Student: What is the target, and where does the binder sit?

Tutor: It is a SUKH-4 family immunity protein from Streptomyces niveus. The binder, a nanobody, covers a mostly helical site mixing hydrophobic and charged side chains. All structures and binding effects here are computed, not measured.

Student: Here is the target sequence: MRSRWDRDIESFVFCLAEFRKLRDAKTEDSDNETLIHSFRTAVSAFDPTPLADEDSDWNLMLDEIIDGLW

And the starting nanobody, numbered sequentially: QVQLVESGGGLVQVGGSLRLSCVVSGSVILIPFIGWYRQAPGKRREMVADIFYDGSPFYAGSVKGRFTISRDNAKKTSYLQMNNVKPEDTGVYYCRLFSPRSYWGQGTQVTVSS

In silico complex, binder last:
């Protein structure tokens, strides 16, 4: 039986791994929309909870990347 | 409970250098990912740099080549070395930790003057 704590940690580690992929793929010429789409797709398929709240820190960081503040 | 405390802010002249520190304390075993953000008056808070626990850094384009992020895992501290500072670097600098919740420091003011 998996606890909610075990699930939350597993999802966080997954999100970090996917975010690192996004970050490592960014270049001056990269398509931020495509990178963010790939991140959202992978994370939501694994566990939609981290991105469900529009005010989550993950969503706020993705918005900053879309807005060019990275 | 986890606390982040930034320090090292202050007044610095254009072209000068300043080093910021972020000390993480409390019941935290691992610091997987820590970042530096800044906010100038009337502007949105923006990412400056981040660093993974293995030392892999990332920089916003506006600071790349001028700022260096580092960390000392034994001291649970991240550093932001600011070189060749510009007026647009003025703002409150915050550190942020994900583990697995997001934690923010209180901020430290950096003011770049001519």
């Amino acid at each position: 039986m998996r606890s909610r704590w075990d699930r939350d940690i597993e999802s966080f580690v997954f999100c970090l791994a996917e975010f690192r992929k996004l970050r490592d793929a960014k270049t001056e010429d990269s398509d931020n929309e495509t990178l963010i789409h790939s991140f959202r797709t992978a994370v939501s398929a694994f566990d939609p909870t981290p991105l469900a709240d529009e005010d989550s820190d993950w969503n706020l960081m993705l918005d900053e990347i879309i807005d060019g503040l990275w | 409970q986890v606390q982040l405390v930034e320090s090292g802010g202050g007044l610095v002249q254009v072209g000068g250098s300043l080093r910021l520190s972020c000390v993480v304390s409390g019941s935290v075993i691992l610091i997987p990912f820590i970042g530096w953000y800044r906010q100038a008056p009337g502007k949105r808070r923006e990412m400056v740099a981040d660093i993974f626990y293995d030392g892999s850094p990332f920089y916003a384009g506006s600071v790349k080549g001028r700022f260096t992020i580092s960390r000392d895992n034994a001291k649970k501290t991240s550093y932001l070395q600011m070189n060749n500072v510009k007026p647009e670097d003025t703002g409150v600098y915050y550190c942020r930790l994900f583990s697995p919740r997001s934690y923010w420091g209180q901020g430290t003011q950096v003011t770049v003057s001519s």

The first round mutates the binder with P32A+F58Y. What happens?

Tutor: Predicted affinity increases. In CDR1, A32 keeps proline's contacts with the target's F12 and L16. In CDR2, Y58 stays against target R23, leaves K26 and W70, and hydrogen-bonds to R20 and D24. The new hydroxyl plausibly helps, though neither mutation is tested alone. Both enter the parent sequence, our best design so far.

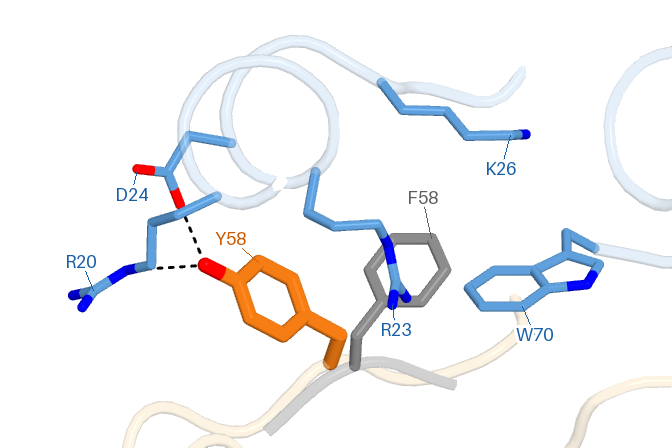
F58Y near R20, R23, D24, K26 and W70, with the old side chain gray, the new one orange and target residues blue. Throughout, dashed lines are the polar contacts of just the one model drawn; a bond that most other predictions lack is treated as absent in the text.

Student: What about L30F+F98Y?

Tutor: The pair comes out behind in the prediction. F30 meets the target's F12 as leucine does. In CDR3, F98 lies against target F12, D57, W58 and M61, but tyrosine keeps only M61. A hydroxyl may fit poorly in that largely hydrophobic spot.

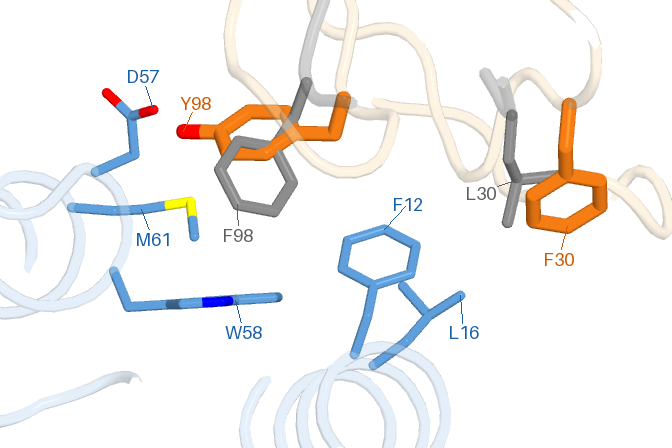
L30F+F98Y with target F12, L16, D57, W58 and M61.

Student: And S99I, in CDR3?

Tutor: Predicted affinity decreases. Either side chain only grazes the target's F12, while binder F98 loses F12 and framework R44 loses its salt bridge to target D67. The cost may be indirect.

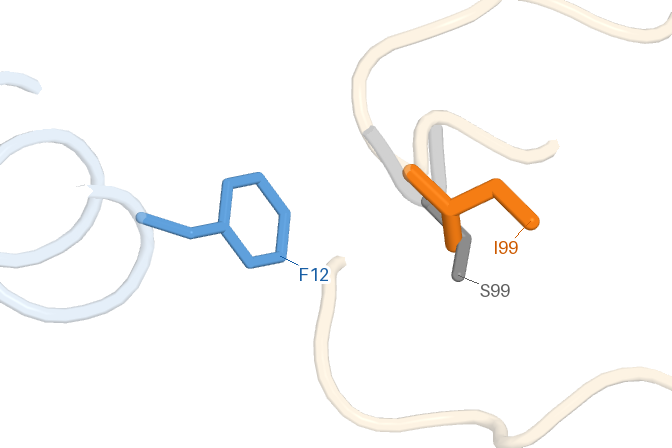
S99I beside target F12.

Student: How does Y58N+R101D fare?

Tutor: It falls behind in the prediction. N58 still touches the target's R23 but lacks tyrosine's hydrogen bonds to R20 and D24. In CDR3, D101 puts a negative charge near target D57. Either could contribute.

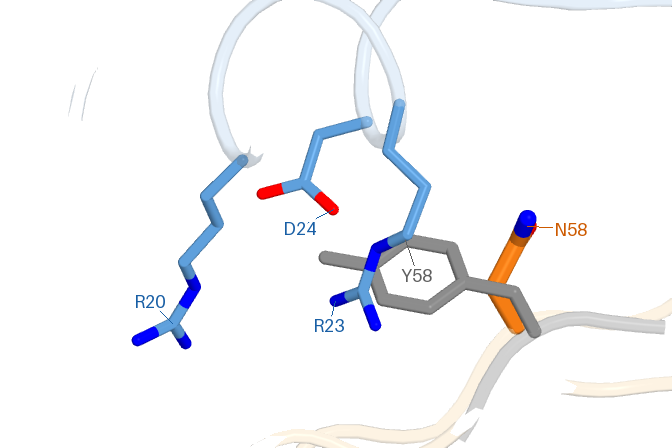
Y58N with target R20, R23 and D24.

Student: What does F52W do in CDR2?

Tutor: Predicted affinity increases greatly. Tryptophan keeps phenylalanine's contacts with the target's L16, F19 and R20, while giving up R23. Its broader ring probably covers those hydrophobic side chains and arginine's aliphatic stem more fully. W52 joins the parent sequence.

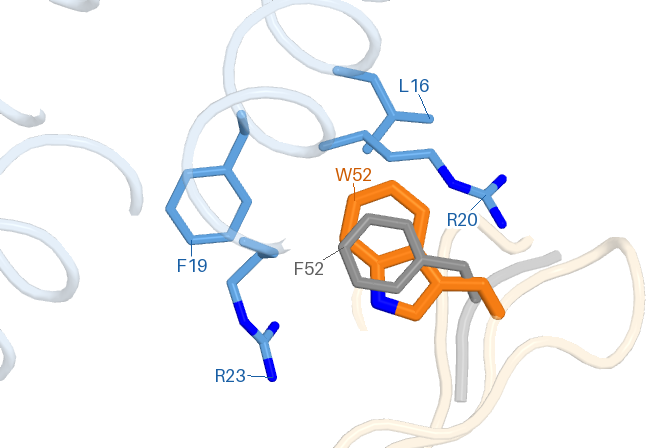
F52W against target L16, F19, R20 and R23.

Student: And W52F+Y58H?

Tutor: That comes out far behind in the prediction. F52 regains the target's R23, and H58 keeps the hydrogen bond to D24 but packs only against R23. Undoing the tryptophan probably costs much, though histidine's share is unknown.

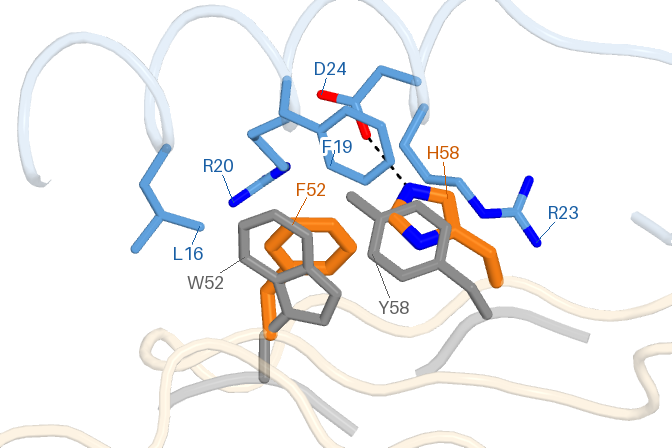
W52F+Y58H with target L16, F19, R20, R23 and D24.

Student: What about Y58N alone?

Tutor: Predicted affinity drops sharply. Asparagine retains the target's R23 but loses both packing and hydrogen bonding with D24. Although polar, it seems too short to replace a hydroxyl carried on a ring.

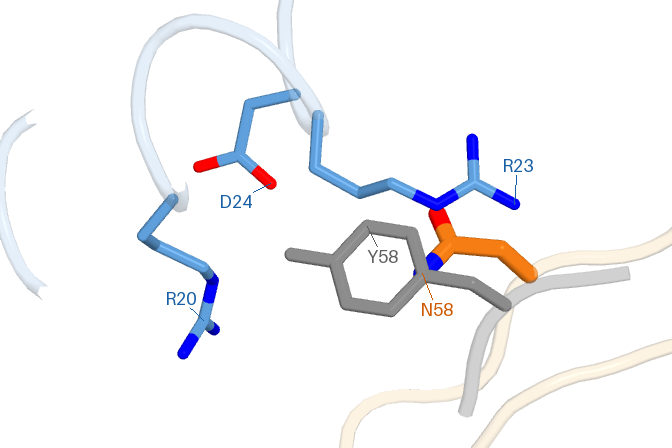
Y58N near target R20, R23 and D24.

Student: How does A32L+R96P turn out?

Tutor: Far behind the parent sequence in the prediction. L32 touches the same target residues as alanine, F12 and L16. In CDR3, proline trades R96's salt bridge with target D57 and contact with M61 for contact with W70. Lost charge, a constrained backbone or leucine's bulk could each matter.

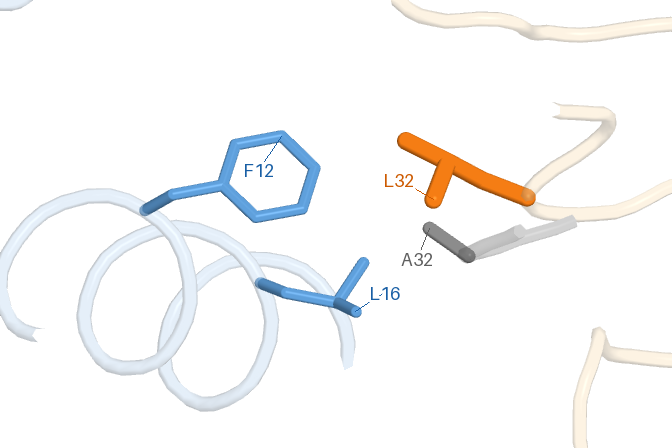
A32L beside target F12 and L16.

Student: And F33S, in CDR1?

Tutor: There is a large decrease in predicted affinity. Phenylalanine rests against the target's F19, whereas serine finds no lasting partner. Framework contacts with target D67, L69 and W70 also go, so the ring may help seat the nanobody.

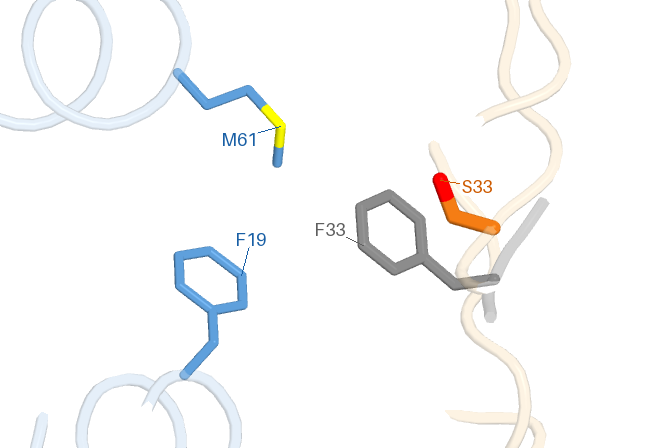
F33S with target F19 and M61.

Student: What does S99T change?

Tutor: Predicted affinity is essentially unchanged. Serine has no consistent target contact here, and threonine merely brushes the target's F12. The parent sequence keeps serine.

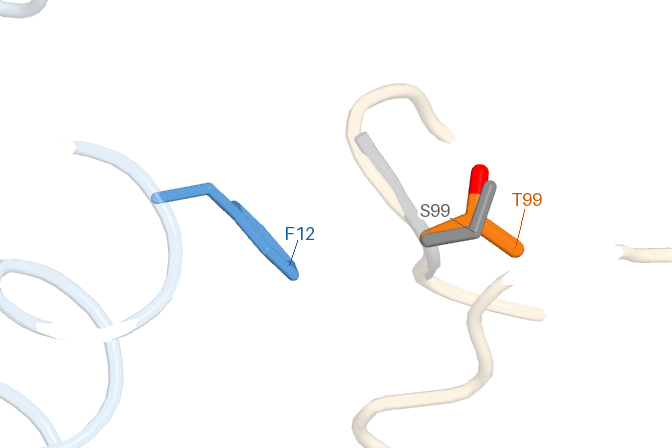
S99T near target F12.

Student: What about Y58E?

Tutor: It lands far behind in the prediction. Glutamate forms a salt bridge with the target's R23, but replaces tyrosine's hydrogen bond to D24 with a like charge nearby. Repulsion and the missing ring probably outweigh the new bridge.

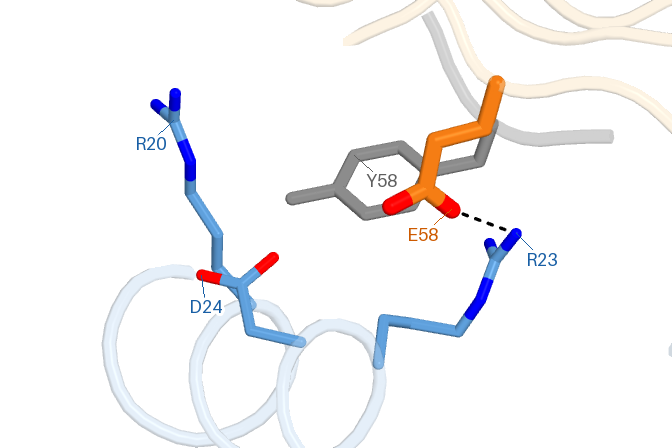
Y58E with target R20, R23 and D24.

Student: And D54N+S56P, both in CDR2?

Tutor: Predicted affinity falls steeply. D54's salt bridge with the target's R20 gives way to neutral hydrogen bonds, and P56 bonds to R20 only through backbone. Losing the charge pair may hurt, as may stiffening the loop.

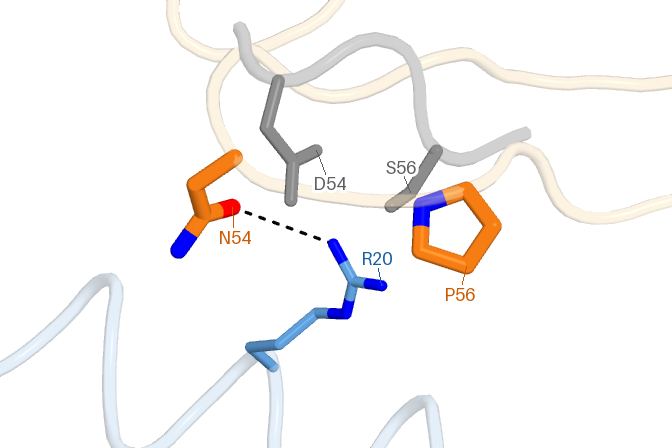
D54N+S56P beside target R20.

Student: How does S102Y do in CDR3?

Tutor: The prediction puts it far behind. Tyrosine keeps the backbone hydrogen bond to the target's D57 and lies against D57 and M61, but loses serine's side-chain bond. Binder F98 also loses D57, suggesting that the ring crowds this corner.

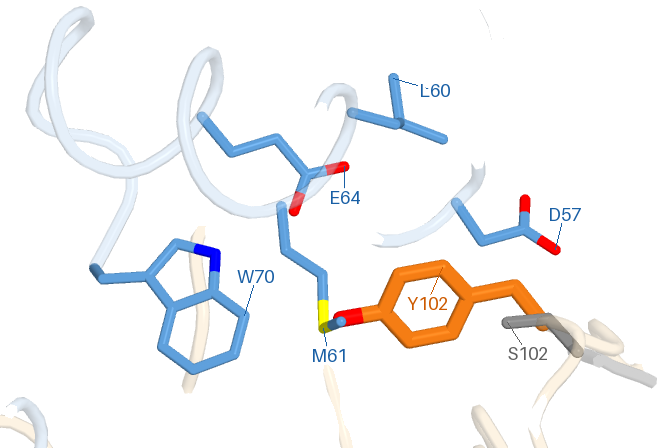
S102Y among target D57, L60, M61, E64 and W70.

Student: And S56E?

Tutor: It comes out about level in the prediction. Serine's hydrogen bond to the target's R20 becomes a packing contact, with no salt bridge despite the opposite charges. The parent sequence stays as it is.

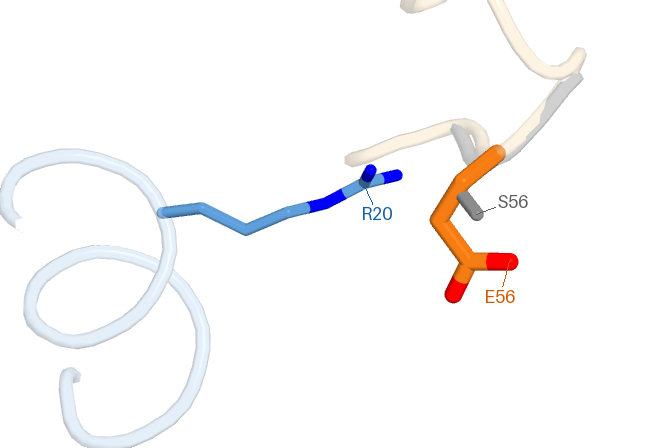
S56E next to target R20.

Student: What happens with Y53K+D54N?

Tutor: Predicted affinity decreases greatly. In CDR2, Y53 leans on the target's L16, while lysine holds no stable contact. N54 only skims target R20, leaving no salt bridge. Hydrophobic cover and charge pairing go together, so their costs cannot be separated.

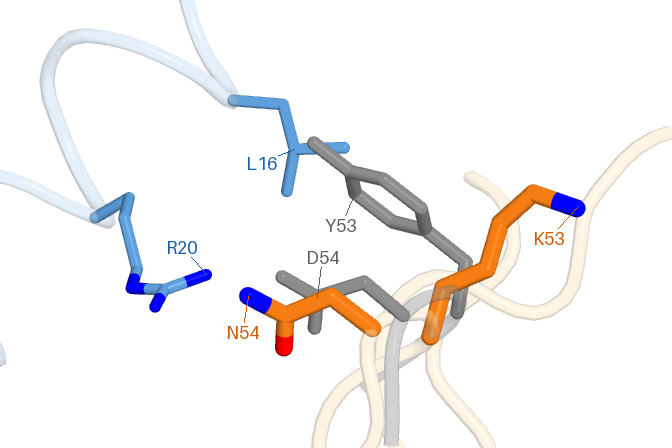
Y53K+D54N with target L16 and R20.

Student: What about D54Q+S102R?

Tutor: This pair trails far behind in the prediction. R102 adds salt bridges to the target's D57 and E64 and touches L60 and M61. However, Q54 keeps only a backbone hydrogen bond to target R20, and binder R44 loses its bridge to D67. New charge pairs need not repay those given up.

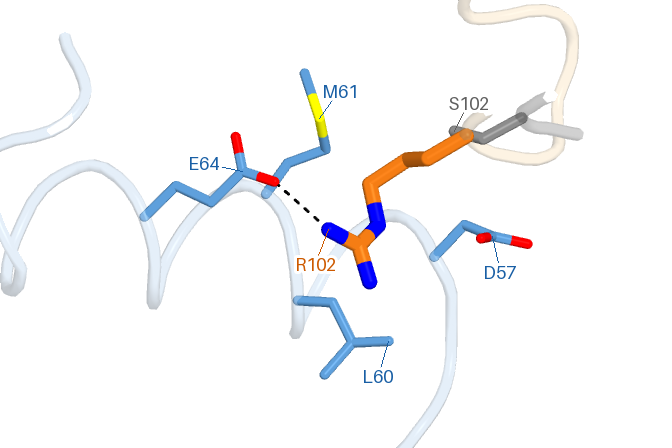
S102R with target D57, L60, M61 and E64.

Student: And I29S+R101D?

Tutor: It comes out ahead in the prediction, and both mutations are kept. In CDR1, serine drops isoleucine's faint contact with the target's W5. D101, like arginine, only grazes target D57. These contacts do not explain the gain, but they show aspartate can be accommodated here.

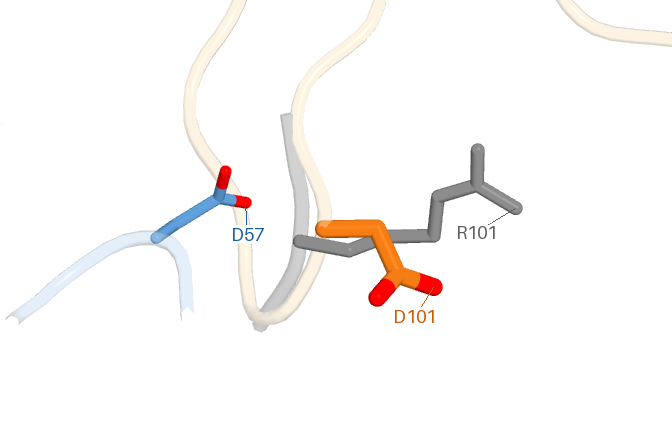
R101D near target D57.

Student: Which design is best overall?

Tutor: The one carrying I29S+P32A+F52W+F58Y+R101D, which is far ahead of the start in predicted affinity and has a confidently modelled interface.

Its sequence is: QVQLVESGGGLVQVGGSLRLSCVVSGSVSLIAFIGWYRQAPGKRREMVADIWYDGSPYYAGSVKGRFTISRDNAKKTSYLQMNNVKPEDTGVYYCRLFSPDSYWGQGTQVTVSS

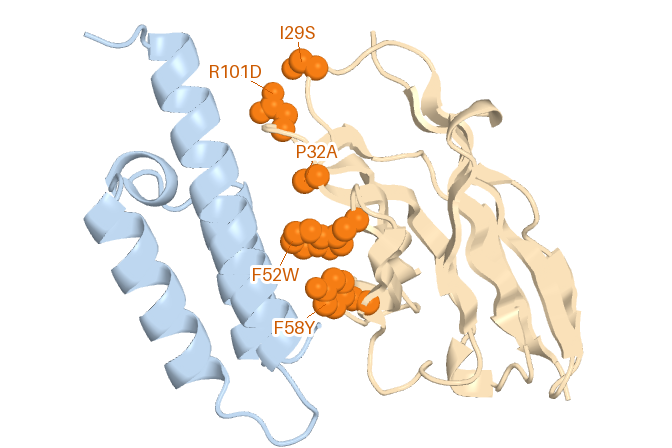
The final complex, with the target pale blue, the binder pale orange and side chains that differ from the start as orange spheres.

Student: So what does this target want from a binder?

Tutor: The predictions favor aromatic cover for its F12, L16 and F19. On the binder, that means tryptophan at 52 and phenylalanine at 33 and, less certainly, phenylalanine at 98 and tyrosine at 53. Tyrosine at 58 suits the target's R20, R23 and D24 by combining packing with hydrogen bonding.

Around these, the favored design pairs binder D54 with target R20, D50 with R23, R96 with D57 and R44 with D67, although no mutation isolates those bridges. A small hydrogen-bonding serine at binder 102 suits target D57. Binder position 56 tolerates glutamate, and 99 tolerates threonine.

The predictions argue against shrinking the rings at 33, 52 or 58, placing an acid at 58 beside target D24, and adding bulk at 99 or 102. Every design that neutralizes binder D54 also falls far behind, though always with a second mutation.